# Substitutions in a minibinder against a cyanobacterial putative restriction endonuclease

The surface covered by this 83-residue minibinder is made of a short helix, several strands and the adjoining loops. It is rich in leucine and valine, with some polar and acidic side chains among them. It belongs to a putative restriction endonuclease domain-containing protein from Cyanobacteriota, and the sequence shown may be only one domain of that protein.

Target sequence: MTTLTLTLDPVVRLTHEQFYELCKVNQDLRLERSSTGELILMPPTGWESGKRNADLITNVTLWNRQTQMGFVFDSSTGFSLPNGADRSPDVAWVEKSRIEAIAPDPAKFLPLAPDFVIELRSATDKLTTLERKMAEYRDCGVRLGWLIDPQEKNAQIYRLGRPTEYLNQPEQLSGEAVLPGFILSLAEIWE

Starting binder sequence: SGFSDFLNWVYGQRKKMTKKMRKLYRKVRKAFDDGDYEKAGLRLLYFLRELMENNPKLFLIVMRGFLKYLMEEMKRQDEEENQ

The predicted pose of the binder on its target:
């Protein structure tokens, strides 16, 4: 099963509000909206990717609880990016002051690009599709992004204003200046 | 077909439709019954636009049914390919 993209433009054009309402009545579906207004329907995540995502979110959350520097979000959270896209990364982190500055409606999408994202490639994901999403995040101001690929056993690092770094089976990934002191071990993911 | 079942279900919502909406629905149904699937798809988009502009609540209901149909069709095709 692969991602289905519905091109409704130019006949039907979804605004952010219309897309949000559609998501609200379809909480059992995984939906995104591209920067050009395409509706994206994604298949359910398999159990192995779900287990890995739970581990990823837990590690970032534990770091964040110790540092108190921001907020961690899972894949159920929608972000309205500056380019018009509505995306739900597997893991997202936003510095606390940015959330406080906009005082967002807690029931709606966050109207910003995160400071940090992780995308975990599942068996149903095409690598090129995820690479385009990661580049989109970087172009929208995401400061650090990780694309973790258990299938090819590699990782890609996306840094704002810098070219993509490719790593073969790295033992760990660093949060660098964005998540100071955060180190994620990847040993279990490569097994 | 699963799309025919979707259209039958949409017809069940007809009490919430204006005369214009029902006319657009019938155009979708006719194109589908005639086997002109490109025309049926285009007419479905015009029907959806009319709903979105003039009955947003019905638009959300119908769009949910359509997305559910698409997800079921994607699962069926995966199962056939994996046999």
């Amino acid at each position: 099963m692969t991602t289905l993209t519905l091109t409704l433009d130019p006949v039907v054009r979804l605004t952010h509000e219309q897309f949000y309402e559609l998501c609200k009545v379809n909480q059992d579906l995984r939906l995104e909206r591209s920067s050009t207004g395409e509706l994206i329907l994604m298949p359910p995540t398999g159990w192995e990717s779900g287990k890995r995502n739970a581990d990823l979110i837990t590690n970032v959350t534990l770091w964040n609880r110790q540092t108190q520097m921001g907020f961690v979000f899972d894949s159920s959270t929608g972000f309205s990016l500056p380019n018009g896209a509505d995306r739900s990364p597997d893991v997202a982190w936003v510095e606390k002051s940015r959330i406080e500055a906009i005082a967002p409606d807690p029931a709606k999408f966050l109207p910003l690009a995160p400071d940090f994202v992780i995308e975990l490639r599942s068996a149903t994901d095409k690598l090129t599709t995820l690479e385009r999403k990661m580049a989109e995040y970087r172009d929208c101001g995401v400061r650090l992004g990780w694309l973790i690929d258990p299938q090819e056993k590699n990782a890609q690092i996306y840094r704002l204003g810098r070219p993509t770094e490719y790593l073969n089976q790295p033992e760990q990934l660093s949060g660098e200046a964005v998540l100071p002191g955060f180190i994620l071990s990847l040993a279990e993911i490569w097994e | 077909s699963g799309f025919s079942d979707f259209l039958n279900w949409v017809y069940g919502q007809r009490k919430k439709m204006t005369k214009k909406m029902r006319k657009l629905y019938r155009k979708v149904r006719k194109a589908f019954d005639d086997g002109d699937y490109e025309k049926a798809g285009l007419r479905l988009l015009y029907f959806l636009r009319e709903l979105m502009e003039n009955n947003p609540k019905l638009f959300l209901i119908v769009m949910r049914g359509f997305l559910k149909y698409l997800m079921e069709e994607m699962k069926r095709q995966d199962e056939e390919e994996n046999q």

All structures and binding outcomes here are computed, not measured. The binder meets the target with its third and fourth helices. Each variant makes one substitution in the running best, which is initially the starting design.

## Met63Trp

Met63, in the binder's fourth helix, rests against target Leu22. Replacing it with tryptophan is predicted to weaken binding greatly. The variant has no reliable modelled position on the target, so its contacts are unknown. A rigid indole is probably too large for a space that a flexible methionine fills. The starting design remains the running best.

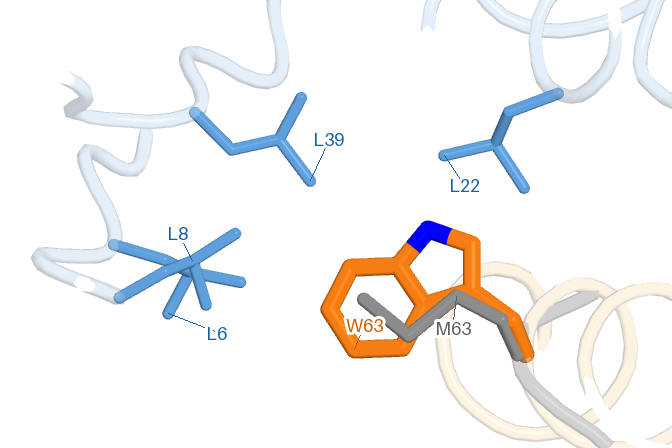
Binder Met63Trp, with the old side chain in gray, the new one in orange and target Leu6, Leu8, Leu22 and Leu39 in blue. Here and below, any dashes link polar atoms that lie close in one sampled model; a bond that most other predictions lack is treated as absent in the text.

## Leu45Tyr

Leu45, in the binder's third helix, touches Val11 in a target loop. If the binder acquires Leu45Tyr, the complex is expected to be much less stable. No dependable arrangement of the two chains emerges. The longer ring and its polar hydroxyl may fit poorly beside the loop, and leucine stays.

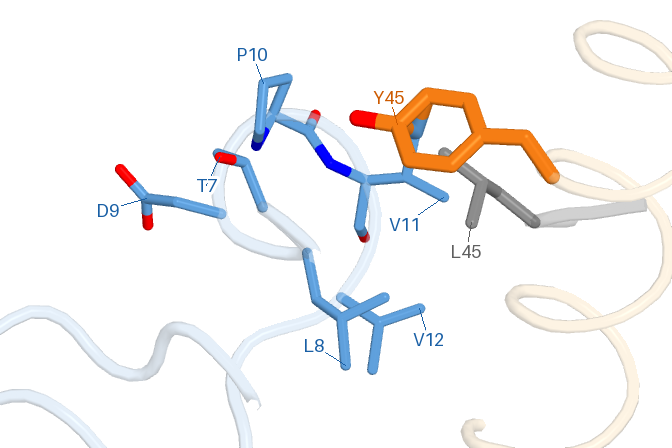
Binder Leu45Tyr beside the target loop from Thr7 to Val12.

## Phe59Tyr

Phe59, in the binder's fourth helix, lies against target Leu14. Relative to the running best, Phe59Tyr lowers predicted affinity. The variant cannot be placed with confidence. Because tyrosine differs only by a hydroxyl, a plausible cost is the burial of a polar group without a hydrogen-bond partner. Phenylalanine is retained.

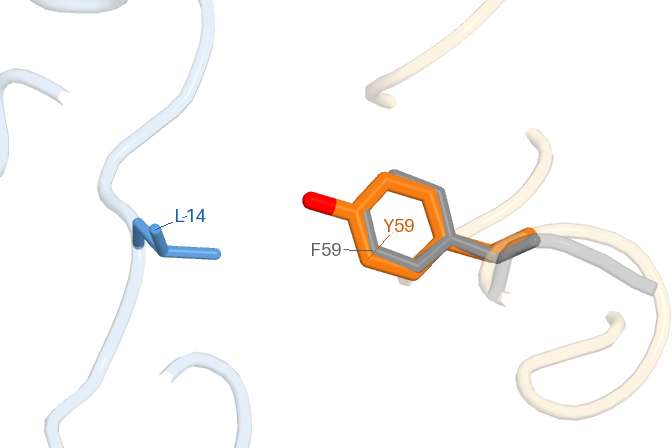
Binder Phe59Tyr with target Leu14.

## Leu67Trp

Leu67, in the binder's fourth helix, nestles among target Leu22, Leu29, Leu31 and Leu39. Tryptophan here sharply weakens computed binding, and the variant's orientation is uncertain. The leucine cluster probably accommodates a side chain of its own size but has no room for a double ring. The substitution is discarded.

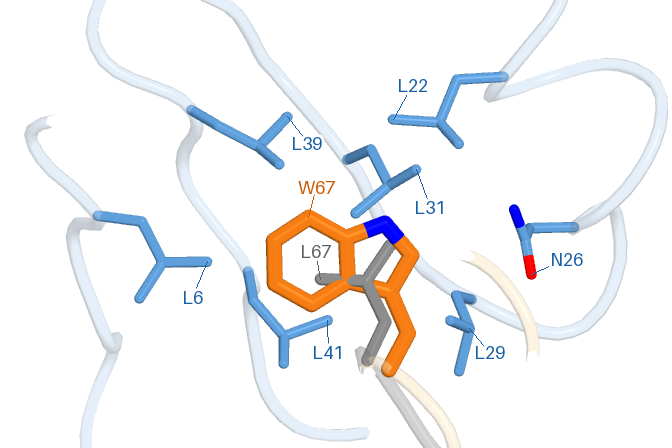
Binder Leu67Trp, overlaid on the earlier design's pose, among target residues including Leu22, Leu29, Leu31 and Leu39.

## Lys68Leu

Lys68, in the binder's fourth helix, forms a salt bridge with target Asp28. With leucine in its place, the complex is predicted to be much more stable. The salt bridge is gone, and the leucine only grazes target Asp28 and Leu29, so direct contacts do not explain the gain.

Leucine favors helices and may steady this one. The lysine may also be dispensable, since binder Arg64 pairs with the same aspartate in the starting design. The Lys68Leu variant becomes the running best.

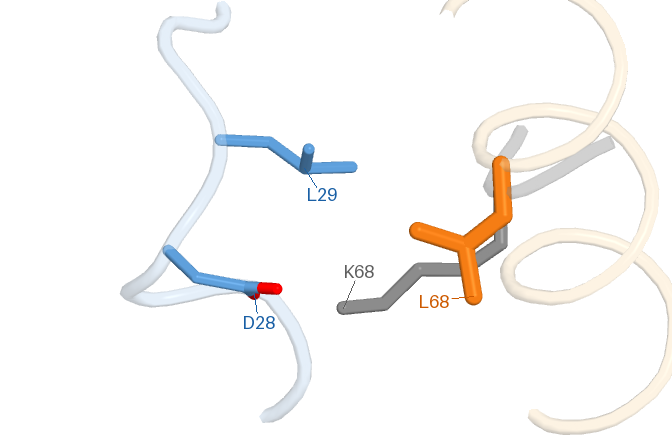
Binder Lys68Leu with target Asp28 and Leu29.

## Met52Asp

Met52, in the binder's third helix, contacts target Val12 and Gln18. Met52Asp keeps predicted affinity near that of the running best. The aspartate gives up that packing and hydrogen-bonds to target Gln18. Elsewhere, binder Phe59 shifts from target Leu14 to Val12, and binder Lys75 gains contact with target Met1. These gains and losses may roughly cancel. The substitution is not carried forward.

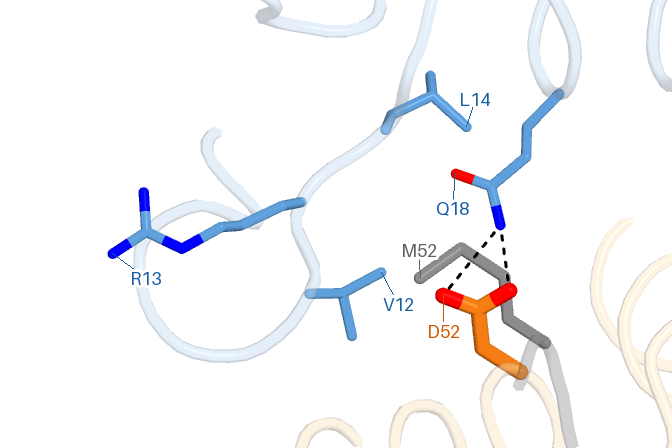
Binder Met52Asp with target Val12, Arg13, Leu14 and Gln18.

## Leu45Tyr in the Lys68Leu background

In the running best, binder Leu45 only brushes target Thr7, Leu8 and Val12. Tyrosine is predicted to weaken binding severely in this background too, again leaving no trustworthy model of the complex. Such light contacts do not account for so large a loss. The position may have little spare room, or leucine may support the binder's own fold. Leucine is kept.

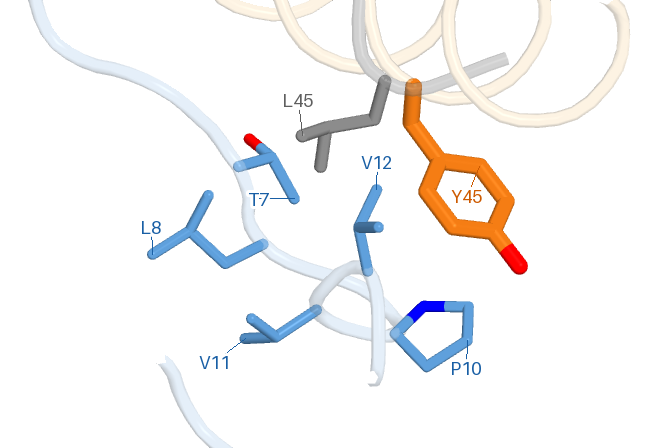
Binder Leu45Tyr, overlaid on the earlier design's pose, with target Thr7, Leu8, Pro10, Val11 and Val12.

## Leu60Val

Leu60, in the binder's fourth helix, sits against Glu21 and Leu22 of the target helix. If the binder acquires Leu60Val, the modelled complex becomes far less stable. Valine touches target Leu22 and Val25 but no longer Glu21. Although still hydrophobic, it is shorter and branched at the beta carbon, so it probably fills the space less well and is less comfortable in a helix. The running best is unchanged.

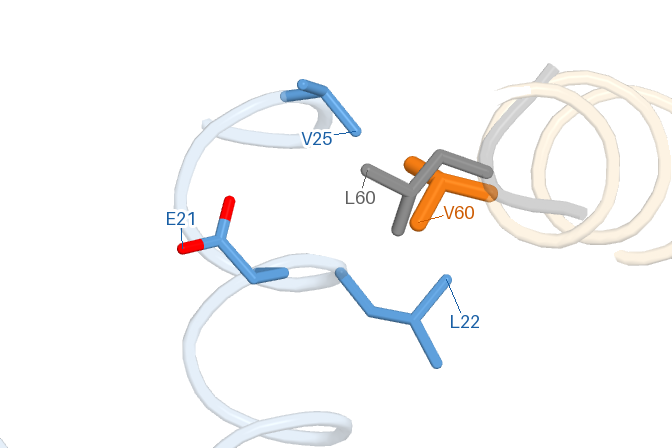
Binder Leu60Val with target Glu21, Leu22 and Val25.

## Met52Leu

Binder Met52 still lies against target Val12 and Gln18. With the running best as the baseline, Met52Leu raises predicted affinity. Leucine keeps the contact with target Gln18 and exchanges Val12 for Leu14.

Since aspartate is tolerated here, hydrophobicity does not seem essential. The advantage more likely comes from a snug shape and from having less flexibility to lose than methionine. The running best now carries Met52Leu and Lys68Leu.

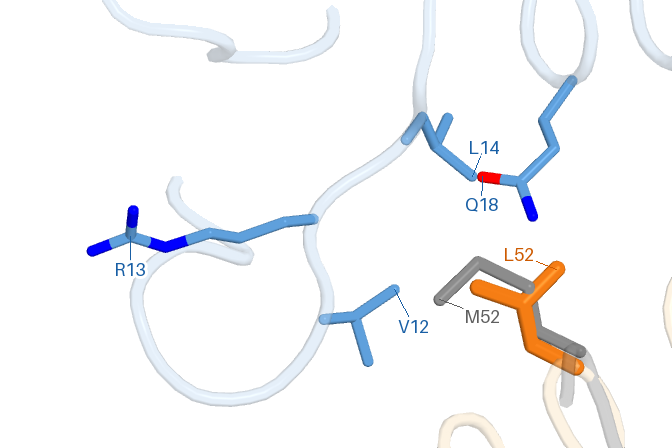
Binder Met52Leu with target Val12, Arg13, Leu14 and Gln18.

## Leu70Phe

Leu70, in the binder's fourth helix, covers Leu4 and Leu6 on a target strand. Leu70Phe leaves computed binding essentially unchanged. The ring touches the same leucines. Binder Leu45 and Met63 gain contact with target Leu8, and binder Phe66 with target Leu6, while binder Met74 and Asp78 lose their packing against target Met1. The interface seems to absorb the larger residue by redistributing contacts, with no net benefit. Leucine stays.

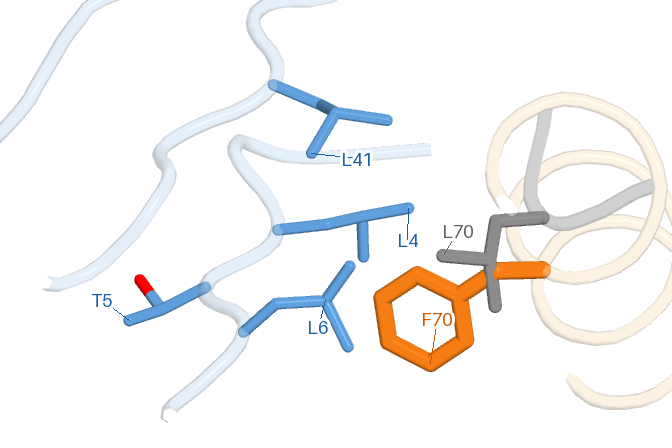
Binder Leu70Phe with target Leu4, Thr5, Leu6 and Leu41.

## Arg49His

Arg49, in the binder's third helix, leans on target Val11. With histidine there, the complex is expected to be less stable. Histidine touches the same valine, so the contacts leave the loss unexplained. Arginine's long, flexible chain may cover it better, or its positive charge may help. Arginine is retained.

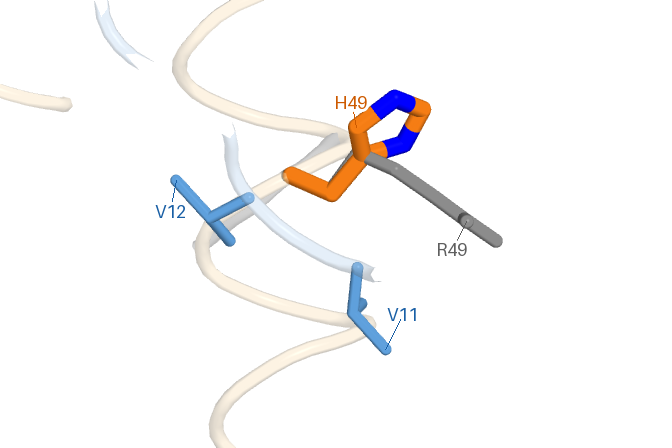
Binder Arg49His with target Val11 and Val12.

## Met71Lys

Met71, in the binder's fourth helix, meets target Leu41 and Pro44. Met71Lys holds predicted affinity at about the baseline. The lysine lies against target Leu29 instead, and binder Leu67 gains contact with target Leu39. The nonpolar stem of lysine may supply enough packing to stand in for methionine. The substitution is not adopted.

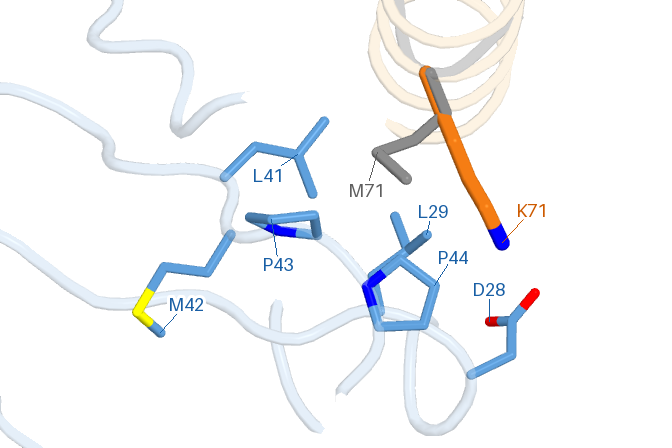
Binder Met71Lys with target residues including Asp28, Leu29, Leu41 and Pro44.

## Asp78Phe

Asp78, late in the binder's fourth helix, touches target Met1 and hydrogen-bonds to its backbone. Asp78Phe leaves predicted binding about the same. The ring keeps the contact but cannot form the hydrogen bond. A bond at an exposed chain end may be worth little, or nonpolar packing may make up for it. Aspartate remains.

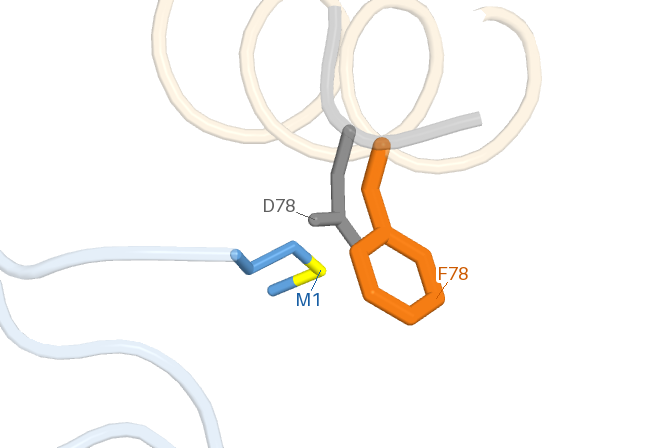
Binder Asp78Phe with target Met1.

## Phe59Tyr in the Met52Leu and Lys68Leu background

Binder Phe59 rests on target Leu14, which binder Leu52 now touches as well. If this binder acquires Phe59Tyr, the complex is predicted to be less stable. The tyrosine makes only glancing contact with target Leu14 and Leu22. The agreement between the two backgrounds suggests that the hydroxyl keeps the ring from settling on this nonpolar patch. Phenylalanine stays.

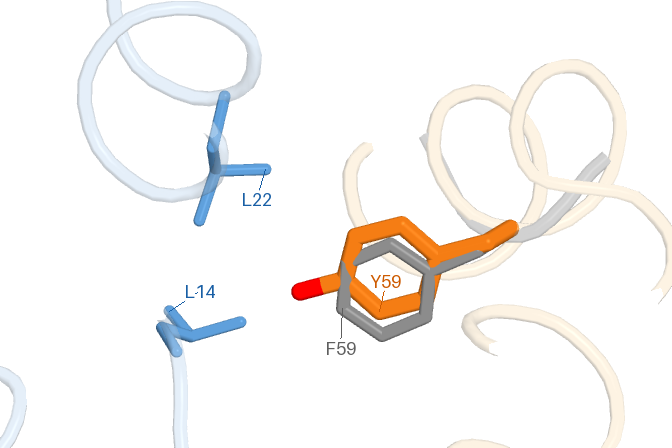
Binder Phe59Tyr with target Leu14 and Leu22.

## Arg43Lys

Arg43, in the binder's third helix, has no persistent contact with the target. Arg43Lys keeps computed affinity close to that of the running best. Lysine makes no lasting contact either, and a swap that preserves charge away from the interface probably disturbs little. It is not carried forward.

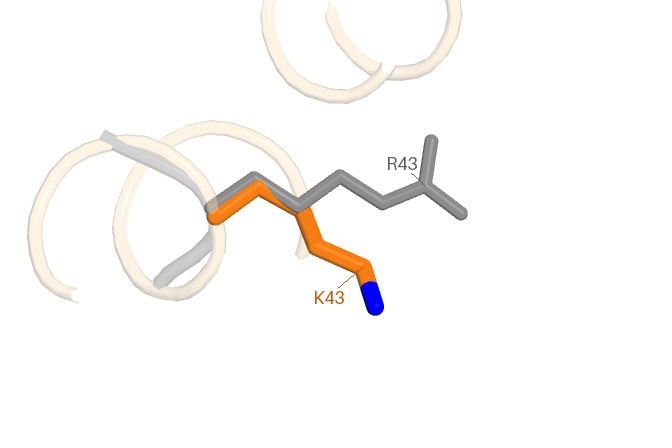
Binder Arg43Lys, with no target residue near enough to be drawn.

## The resulting design

The best design overall combines Met52Leu and Lys68Leu. It is predicted to bind far more strongly than the starting design, and its interface is modelled with confidence.

Final binder sequence: SGFSDFLNWVYGQRKKMTKKMRKLYRKVRKAFDDGDYEKAGLRLLYFLRELLENNPKLFLIVMRGFLLYLMEEMKRQDEEENQ

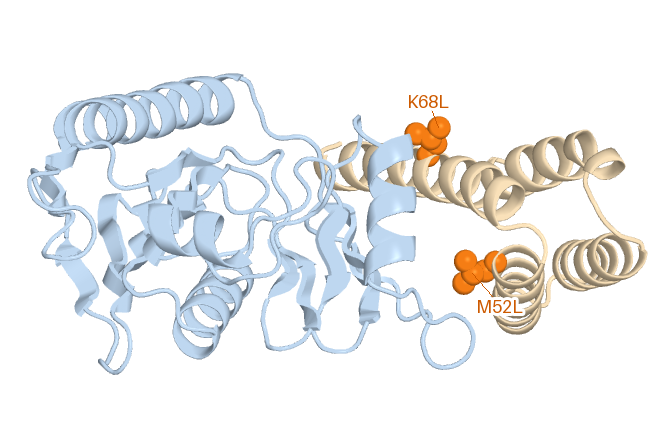
The whole final complex, with the target in pale blue, the binder in pale orange and binder Leu52 and Leu68 as orange spheres.

## What this target wants from a binder

The predictions favor a helical face of closely fitted nonpolar side chains. At its center, binder Leu60, Met63 and Leu67 gather around target Leu22, while binder Phe59 and Leu52 cover target Leu14. To one side, binder Leu45, Tyr46 and Arg49 hold target Val11. Binder Arg64 adds hydrogen bonds to the target's Val25 backbone and Asn26, plus a salt bridge to Asp28, although no variant tests binder positions 46 or 64. At binder position 68, leucine is strongly favored over lysine despite scarcely reaching the target.

The predictions disfavor tryptophan at binder positions 63 and 67, tyrosine at 45 and 59, valine at 60 and histidine at 49. Binder positions 70, 71 and 78 each tolerate the substitution tried, as does 43, but gain nothing from it. The favored binder therefore keeps medium-sized hydrophobic residues and an unmodified phenyl ring at the center, where added bulk, lost reach or an extra hydroxyl each lowers predicted affinity.